Researcher: The target is a reductase C-terminal domain-containing protein from a Gammaproteobacteria bacterium, possibly just one domain of it. The site spans several beta strands and their neighbouring loops.

Target sequence: MPWFWSDQFDLKLVIVGVSHGYDTVILRGAPASRSFSACYLRGGELIAIDTVNAPKDQMAARKLIAAHVRPSPDKLADPAIPLKDTF

Starting 63-residue minibinder: MSVEEIADKVAEQLKGKQDDPLVLAEAERYLVEEAGTKERVREVVDLLQAQGFLDGRRFHYQQ

The two are predicted to dock like this:
């Protein structure tokens, strides 16, 4: 599973998983806040996530993608719900 | 796709927009997936930084 990250000043970006074949992107948080995650789904499965200044999502991401979880889109879109509680 | 072609496409995506965190995240995901290997990612990043894009960003890779 590819894992790539970059940082400059206050913007740490972590890219986890491969998004090939995604059909939906769900945001957790607002990009304007500079703290958010972009979740890539294919057929309801979480296949990839980009985290921007979102350490809780970052820490959970690899395990959940590897487990082929199928989160509820409504829960996934709510950043107050930890990723582990969305499926 | 060559590293030069990937760098050109990423530069076009970032042109005038690289302070938008969502645009940045989308561009870096494209870069990583099209390059496919750590070595090619490094080459693409080097080309972009030589052109003034992604200035000051540090990149870390897992193989």
């Amino acid at each position: 599973m590819p894992w790539f990250w970059s940082d400059q000043f206050d913007l740490k970006l972590v890219i986890v998983g491969v998004s090939h074949g995604y059909d939906t992107v769900i945001l957790r948080g607002a990009p304007a806040s500079r703290s958010f995650s972009a979740c890539y789904l294919r057929g309801g499965e979480l296949i990839a996530i980009d985290t921007v200044n979102a350490p809780k999502d970052q820490m959970a991401a690899r395990k959940l993608i590897a487990a082929h979880v199928r989160p509820s889109p409504d829960k996934l879109a709510d950043p107050a719900i930890p990723l582990k509680d969305t499926f | 796709m060559s590293v030069e072609e990937i760098a050109d496409k990423v530069a076009e995506q970032l042109k005038g927009k690289q302070d938008d965190p969502l645009v940045l995240a989308e561009a870096e995901r494209y870069l990583v997936e099209e390059a496919g290997t750590k070595e090619r990612v490094r080459e693409v990043v080097d080309l972009l930084q030589a052109q003034g894009f992604l200035d000051g960003r540090r990149f870390h890779y897992q193989q």

Modeller: The binder's second helix lies across the target's sheet, and its C-terminal strand pairs with target W3, W5 and D7. All structures and binding effects here are computed rather than measured, and may be mistaken.

Researcher: In the loop before that strand, binder D55 hydrogen-bonds through its backbone to target Q8. Is D55Q an improvement over the start?

Modeller: No, it's predicted to be on par, so the start remains our baseline. Glutamine keeps the bond, which needs no particular side chain.

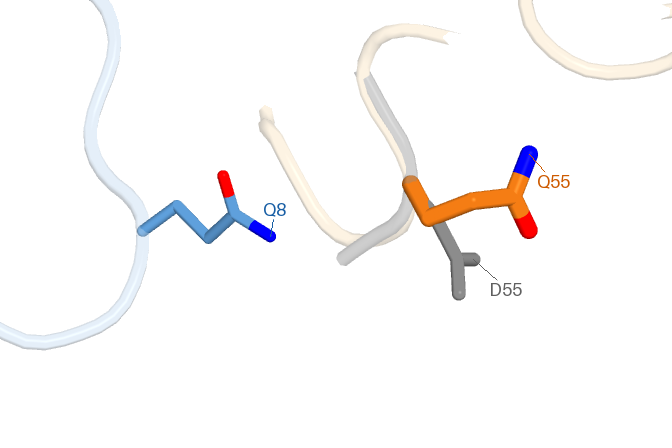
D55Q beside target Q8, with the old side chain gray, the new one orange and target residues blue. The close-ups each come from a single predicted structure, whose polar contacts are dashed; the discussion ignores those that don't recur across predictions.

Researcher: In the same loop, G56 grazes target D7 and Q8, while R57 lies against S6, D7 and Q8 and hydrogen-bonds to S6 and L11. Briefly: G56F+R57Q and binding?

Modeller: Predicted binding improves, and this becomes the baseline. F56 rests on target S6 and Q8, and Q57 pairs backbones with D7. Either could explain the gain.

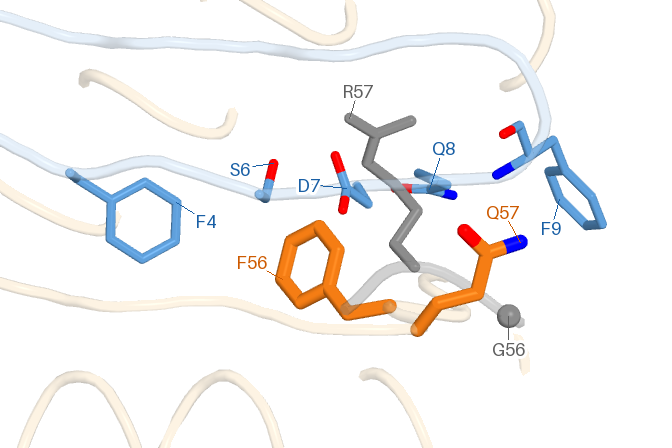
G56F+R57Q near target S6, D7 and Q8, with the old binder overlaid on the new pose.

Researcher: Helix residue V32 and strand residue Y61 both touch target F4, while F56 covers S6 and Q8. Does binding go down after V32L+F56H+Y61G?

Modeller: Yes, it's predicted to go down. L32 adds target I15, but H56 and G61 hardly reach the target. Losing aromatic packing at two places probably outweighs the addition.

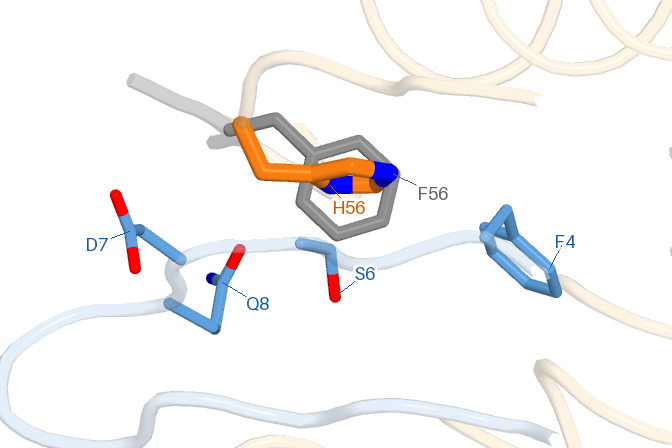
F56H near target S6, D7 and Q8.

Researcher: On the helix, R29 contacts target I15, S19 and Y40, salt-bridges D50, and hydrogen-bonds to the backbone of V16, G17 and I49. V32 touches target F4. Does R29N+V32M bind less well than the baseline?

Modeller: Yes, far less well in the prediction. M32 spreads over more target surface, and N29 bonds to target Y40 and D50, but asparagine seems too short to reach the backbone in that pocket.

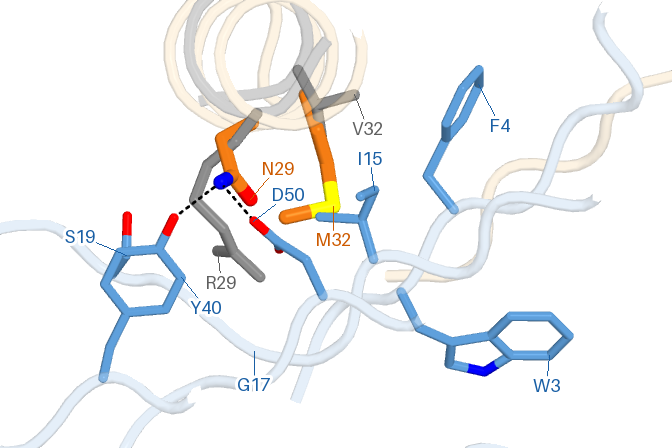
R29N+V32M among target F4, G17, Y40 and D50.

Researcher: Binder D55 now touches target F9, F56 touches S6 and Q8, and Q57 pairs with D7. Summarise the consequence of D55Q+F56N+Q57Y.

Modeller: Enhanced predicted binding, so all three carry forward. Y57 takes over target S6 and Q8, N56 meets F9, and the Q55 backbone bonds to Q8. The loop may fit better with its ring at 57.

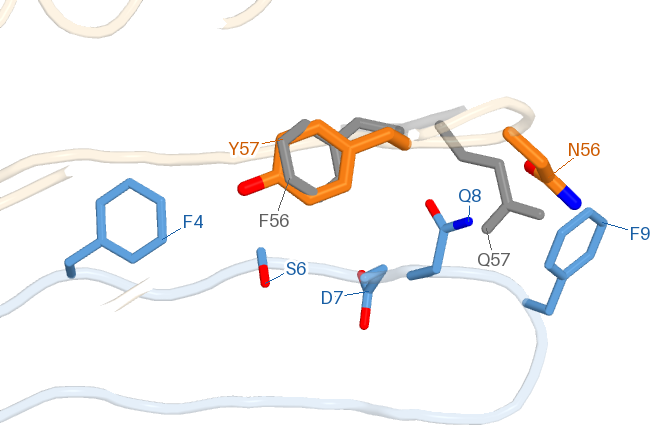
F56N+Q57Y near target S6, Q8 and F9, with the old binder overlaid on the new pose.

Researcher: Helix residue E33 touches target S19 and hydrogen-bonds to its side chain and backbone. Is E33D an improvement?

Modeller: Yes, a predicted improvement, and the new baseline. D33 keeps those bonds, nestles against target V18 and H20, and bonds to H20 through its backbone. The shorter acid probably lets the helix sit closer to this loop.

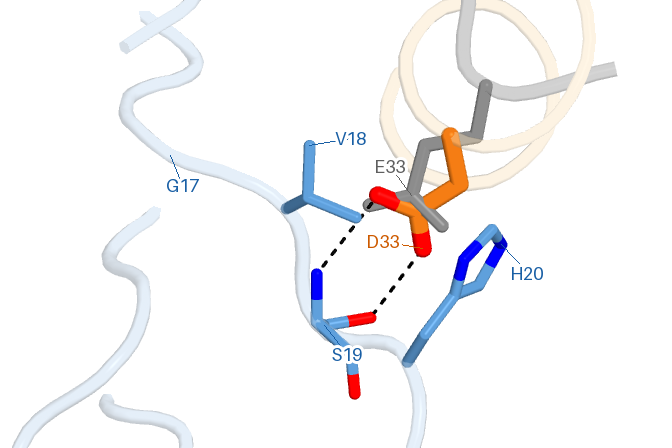
E33D beside target V18, S19 and H20.

Researcher: Binder R29 still fills the pocket by target D50, and strand residue H60 pairs with and leans on W5. What does R29S+H60F do to binding?

Modeller: It's predicted to impair it severely. F60 preserves the contacts with target W5, whereas S29 makes only a hydrogen bond to D50. The emptied pocket is the likelier cause.

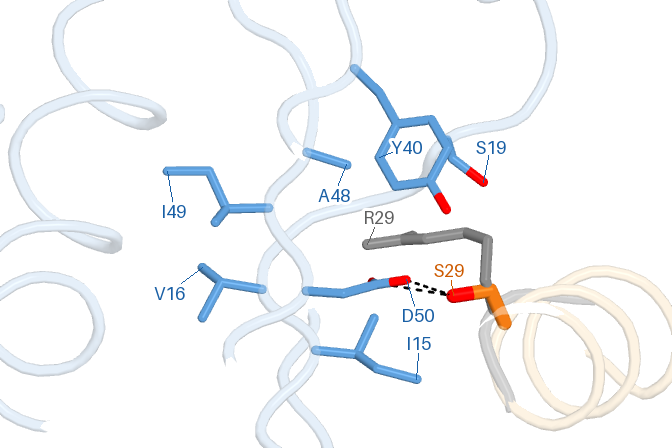
R29S near target S19, Y40 and D50.

Researcher: The backbone of binder loop residue D19 bonds to target R34, R29 occupies its pocket, and strand residue Q62 pairs with target W3. Does binding fall after D19Y+R29F+Q62M?

Modeller: Yes, predicted binding falls sharply. No reliable bound arrangement emerges, so contacts cannot explain it. A rigid ring with no hydrogen-bond donors may suit that polar pocket poorly.

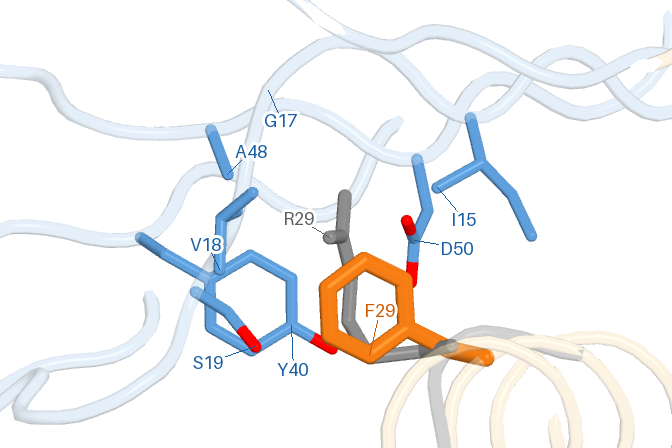
R29F with target G17, S19, Y40 and D50.

Researcher: Helix residue L22 sits on target P31 and F36, D33 holds the target's S19 loop, and N56 touches F9. Does L22I+D33Y+N56L bind less well?

Modeller: Yes, it's expected to bind much less well. I22 keeps its partners, but Y33 retains only target V18, and L56 leaves F9. Losing the aspartate's hydrogen bonds plausibly contributes.

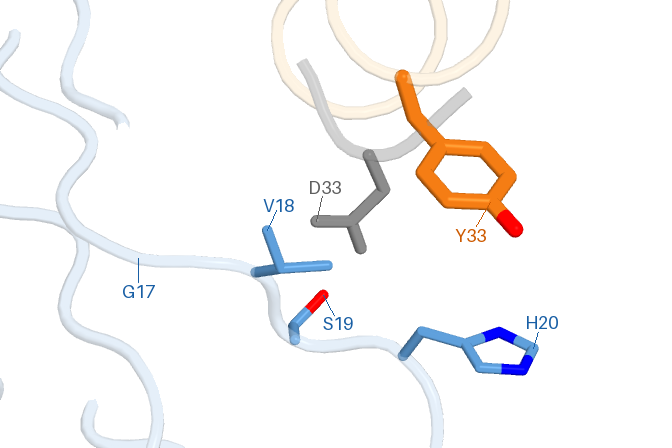
D33Y beside target V18, S19 and H20.

Researcher: Summarise the effect of L22Y alone, at that contact with target P31 and F36.

Modeller: Essentially unaltered predicted binding, so leucine stays. Tyrosine keeps both partners and adds target L27, suggesting room for a larger residue but little reward.

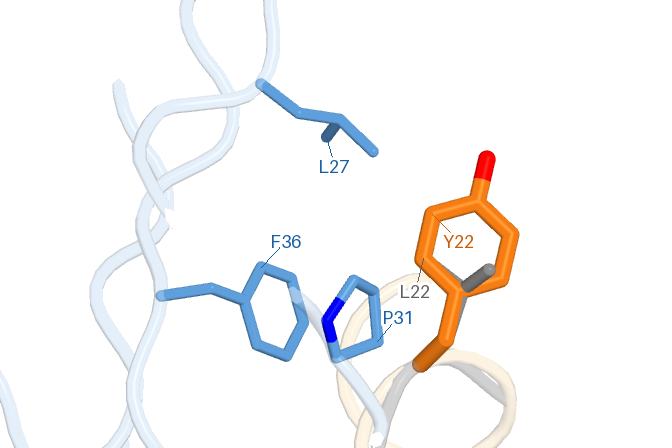
L22Y against target L27, P31 and F36.

Researcher: V41, in the third helix, touches target F4. Strand residue R58 leans on target W5 and both pairs with and salt-bridges D7, while Q62 pairs with W3. Is V41S+R58S+Q62M an improvement?

Modeller: No, it's a predicted step backward. M62 keeps target W3 and S58 still bonds to D7, but the salt bridge and its W5 packing go, and S41 leaves F4. Either serine could be responsible.

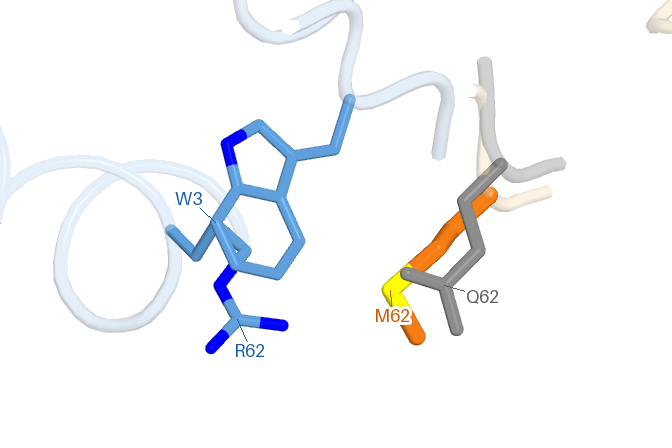
Binder Q62M near target W3 and R62.

Researcher: Helix residue L24 rests on target L13, and loop residue L54 just brushes Q8. Briefly: L24A+L54D and binding?

Modeller: Greatly impaired, by prediction. A24 makes only glancing contact, D54 has no stable partner, and binder V32, D33 and E34 each lose a contact. The leucines may help position the binder's helix, though their own contacts hardly explain so large a drop.

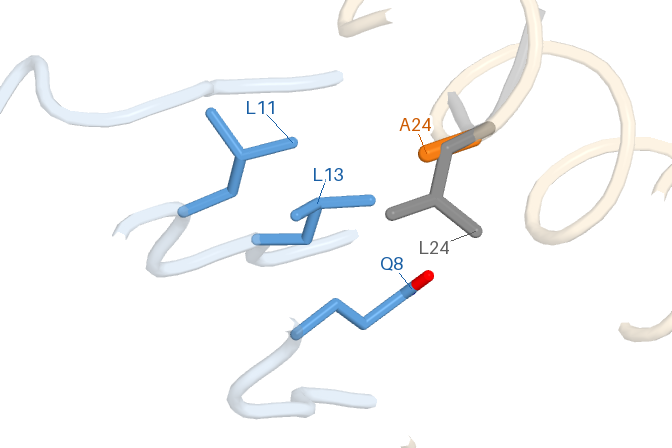
L24A near target Q8, L11 and L13.

Researcher: Binder R29 reaches the target backbone in its pocket, Y61 covers target P2 and F4, and Q62 pairs with W3. Does binding go down after R29N+Y61V+Q62V?

Modeller: Yes, computed binding drops steeply. N29 bonds to target S19 and Y40 but misses the backbone, and both valines scarcely meet the target. Pocket and strand probably both suffer.

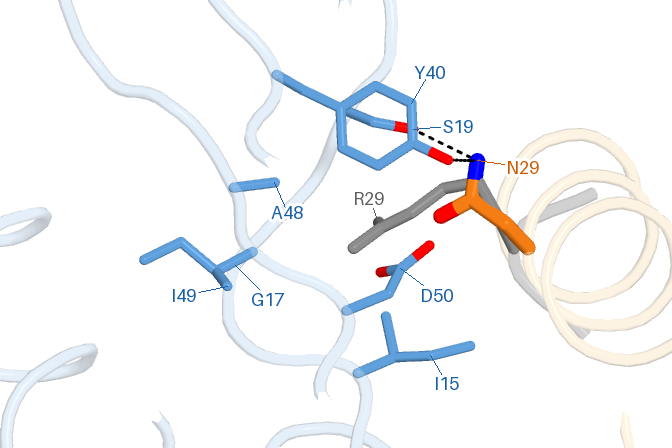
R29N among target G17, S19, Y40 and D50.

Researcher: Helix residue E28 hydrogen-bonds to target S6 and touches F4 and I15, while D33 grips V18, S19 and H20. Does E28Y+D33Q bind less well?

Modeller: Yes, far less well as modelled. Y28 still bonds to target S6 and Q33 to S19, but binder positions 33 and 34 both lose H20. Bulkier residues may unseat the helix, or the lost charges may matter.

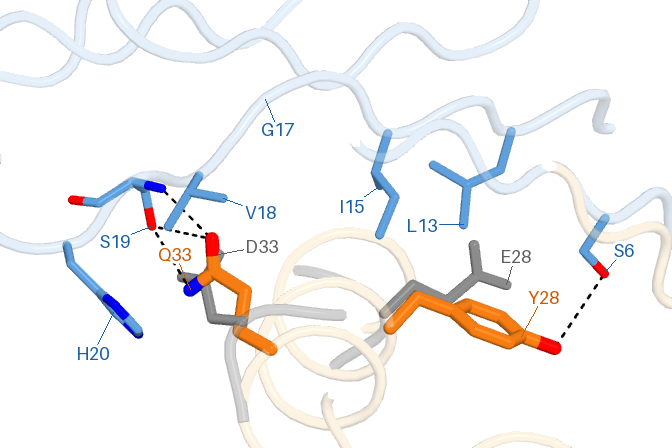
E28Y+D33Q near target S6, L13, S19 and H20.

Researcher: Helix residue A25 lies loosely near target F36 and D50, R29 salt-bridges D50 and bonds to the pocket's backbone, and Q62 pairs with W3. Summarise the consequence of A25S+R29Q+Q62E.

Modeller: Enhanced binding is predicted, making this the baseline. Q29 fits against target I15, S19, Y40 and D50 and still reaches the G17 backbone. S25 touches target F36 and hydrogen-bonds to D50, perhaps offsetting the lost salt bridge, while E62 keeps the pairing. No single substitution can take the credit.

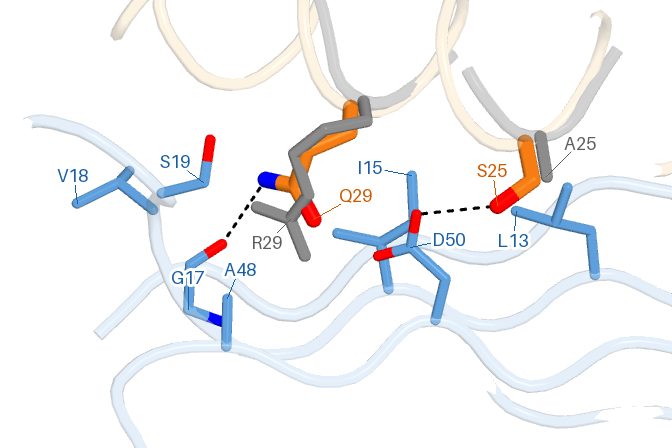
A25S+R29Q near target I15, G17, S19 and D50.

Researcher: Binder E28 now touches target L13 while bonding to S6, and L54 skims Q8. Is E28L+L54G an improvement?

Modeller: No, it's a large predicted step backward. L28 lies on target F4 and L13 but cannot bond to S6. G54 still skims Q8, but may loosen the loop, since binder Q55 and N56 both leave target F9.

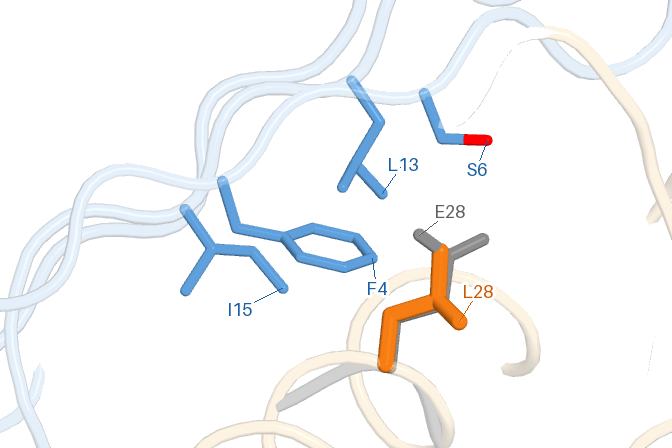
E28L near target F4, S6 and L13.

Researcher: Binder Q29 fills the pocket, Q55 contacts target Q8 and F9, and strand residue F59 covers F4 and S6. What does Q29A+Q55R+F59G do to binding?

Modeller: It's predicted to impair it greatly. R55 keeps the backbone bond to target Q8, but A29 and G59 make little contact, and D33 loses its bonds to S19. Truncating two interface side chains probably leaves gaps.

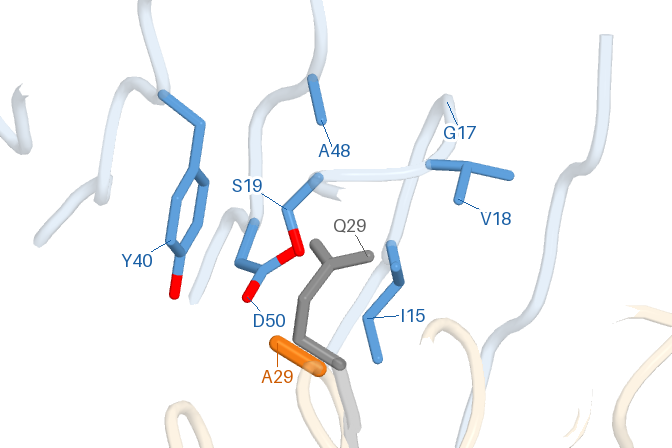
Q29A among target I15, G17, Y40 and D50.

Researcher: Which design is best overall?

Modeller: The one carrying A25S+R29Q+E33D+D55Q+G56N+R57Y+Q62E. It is predicted to bind far better than the start, with a confidently modelled interface.

Final sequence: MSVEEIADKVAEQLKGKQDDPLVLSEAEQYLVDEAGTKERVREVVDLLQAQGFLQNYRFHYEQ

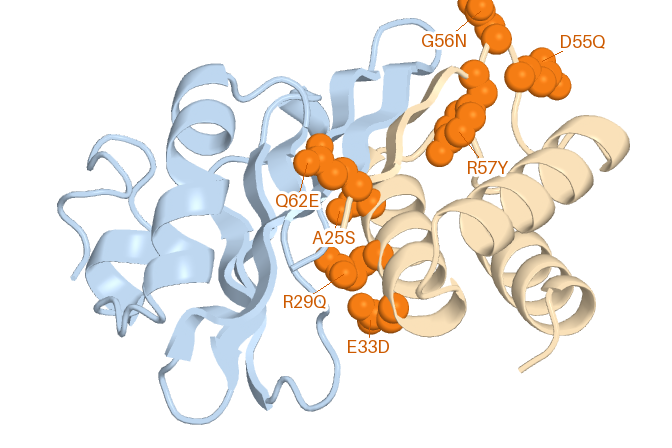
The final complex, with the target pale blue, the binder pale orange and side chains that differ from the start as orange spheres.

Researcher: What does this target want from a binder?

Modeller: On the helix, the predictions favor a long polar side chain at 29 that reaches the target's G17 backbone: arginine, or glutamine accompanied by a serine at 25 that bonds to D50. They favor aspartate at 33 against target V18, S19 and H20, the only gain traced to a single substitution. Glutamate at 28 suits target S6, and either leucine or tyrosine at 22 covers P31 and F36.

Along the strand, they favor backbone pairing with target W3, W5 and D7, aromatics at 59 and 61 around target F4, and arginine at 58 beside D7. The preceding loop does best with an aromatic ring on target S6 and Q8.

The things to avoid are inferred from combined substitutions, so they are less certain: short or aromatic residues at 29, bulky neutral ones at 33, small ones at 59 or 61, and giving up binder L24, E28, V41 or L54.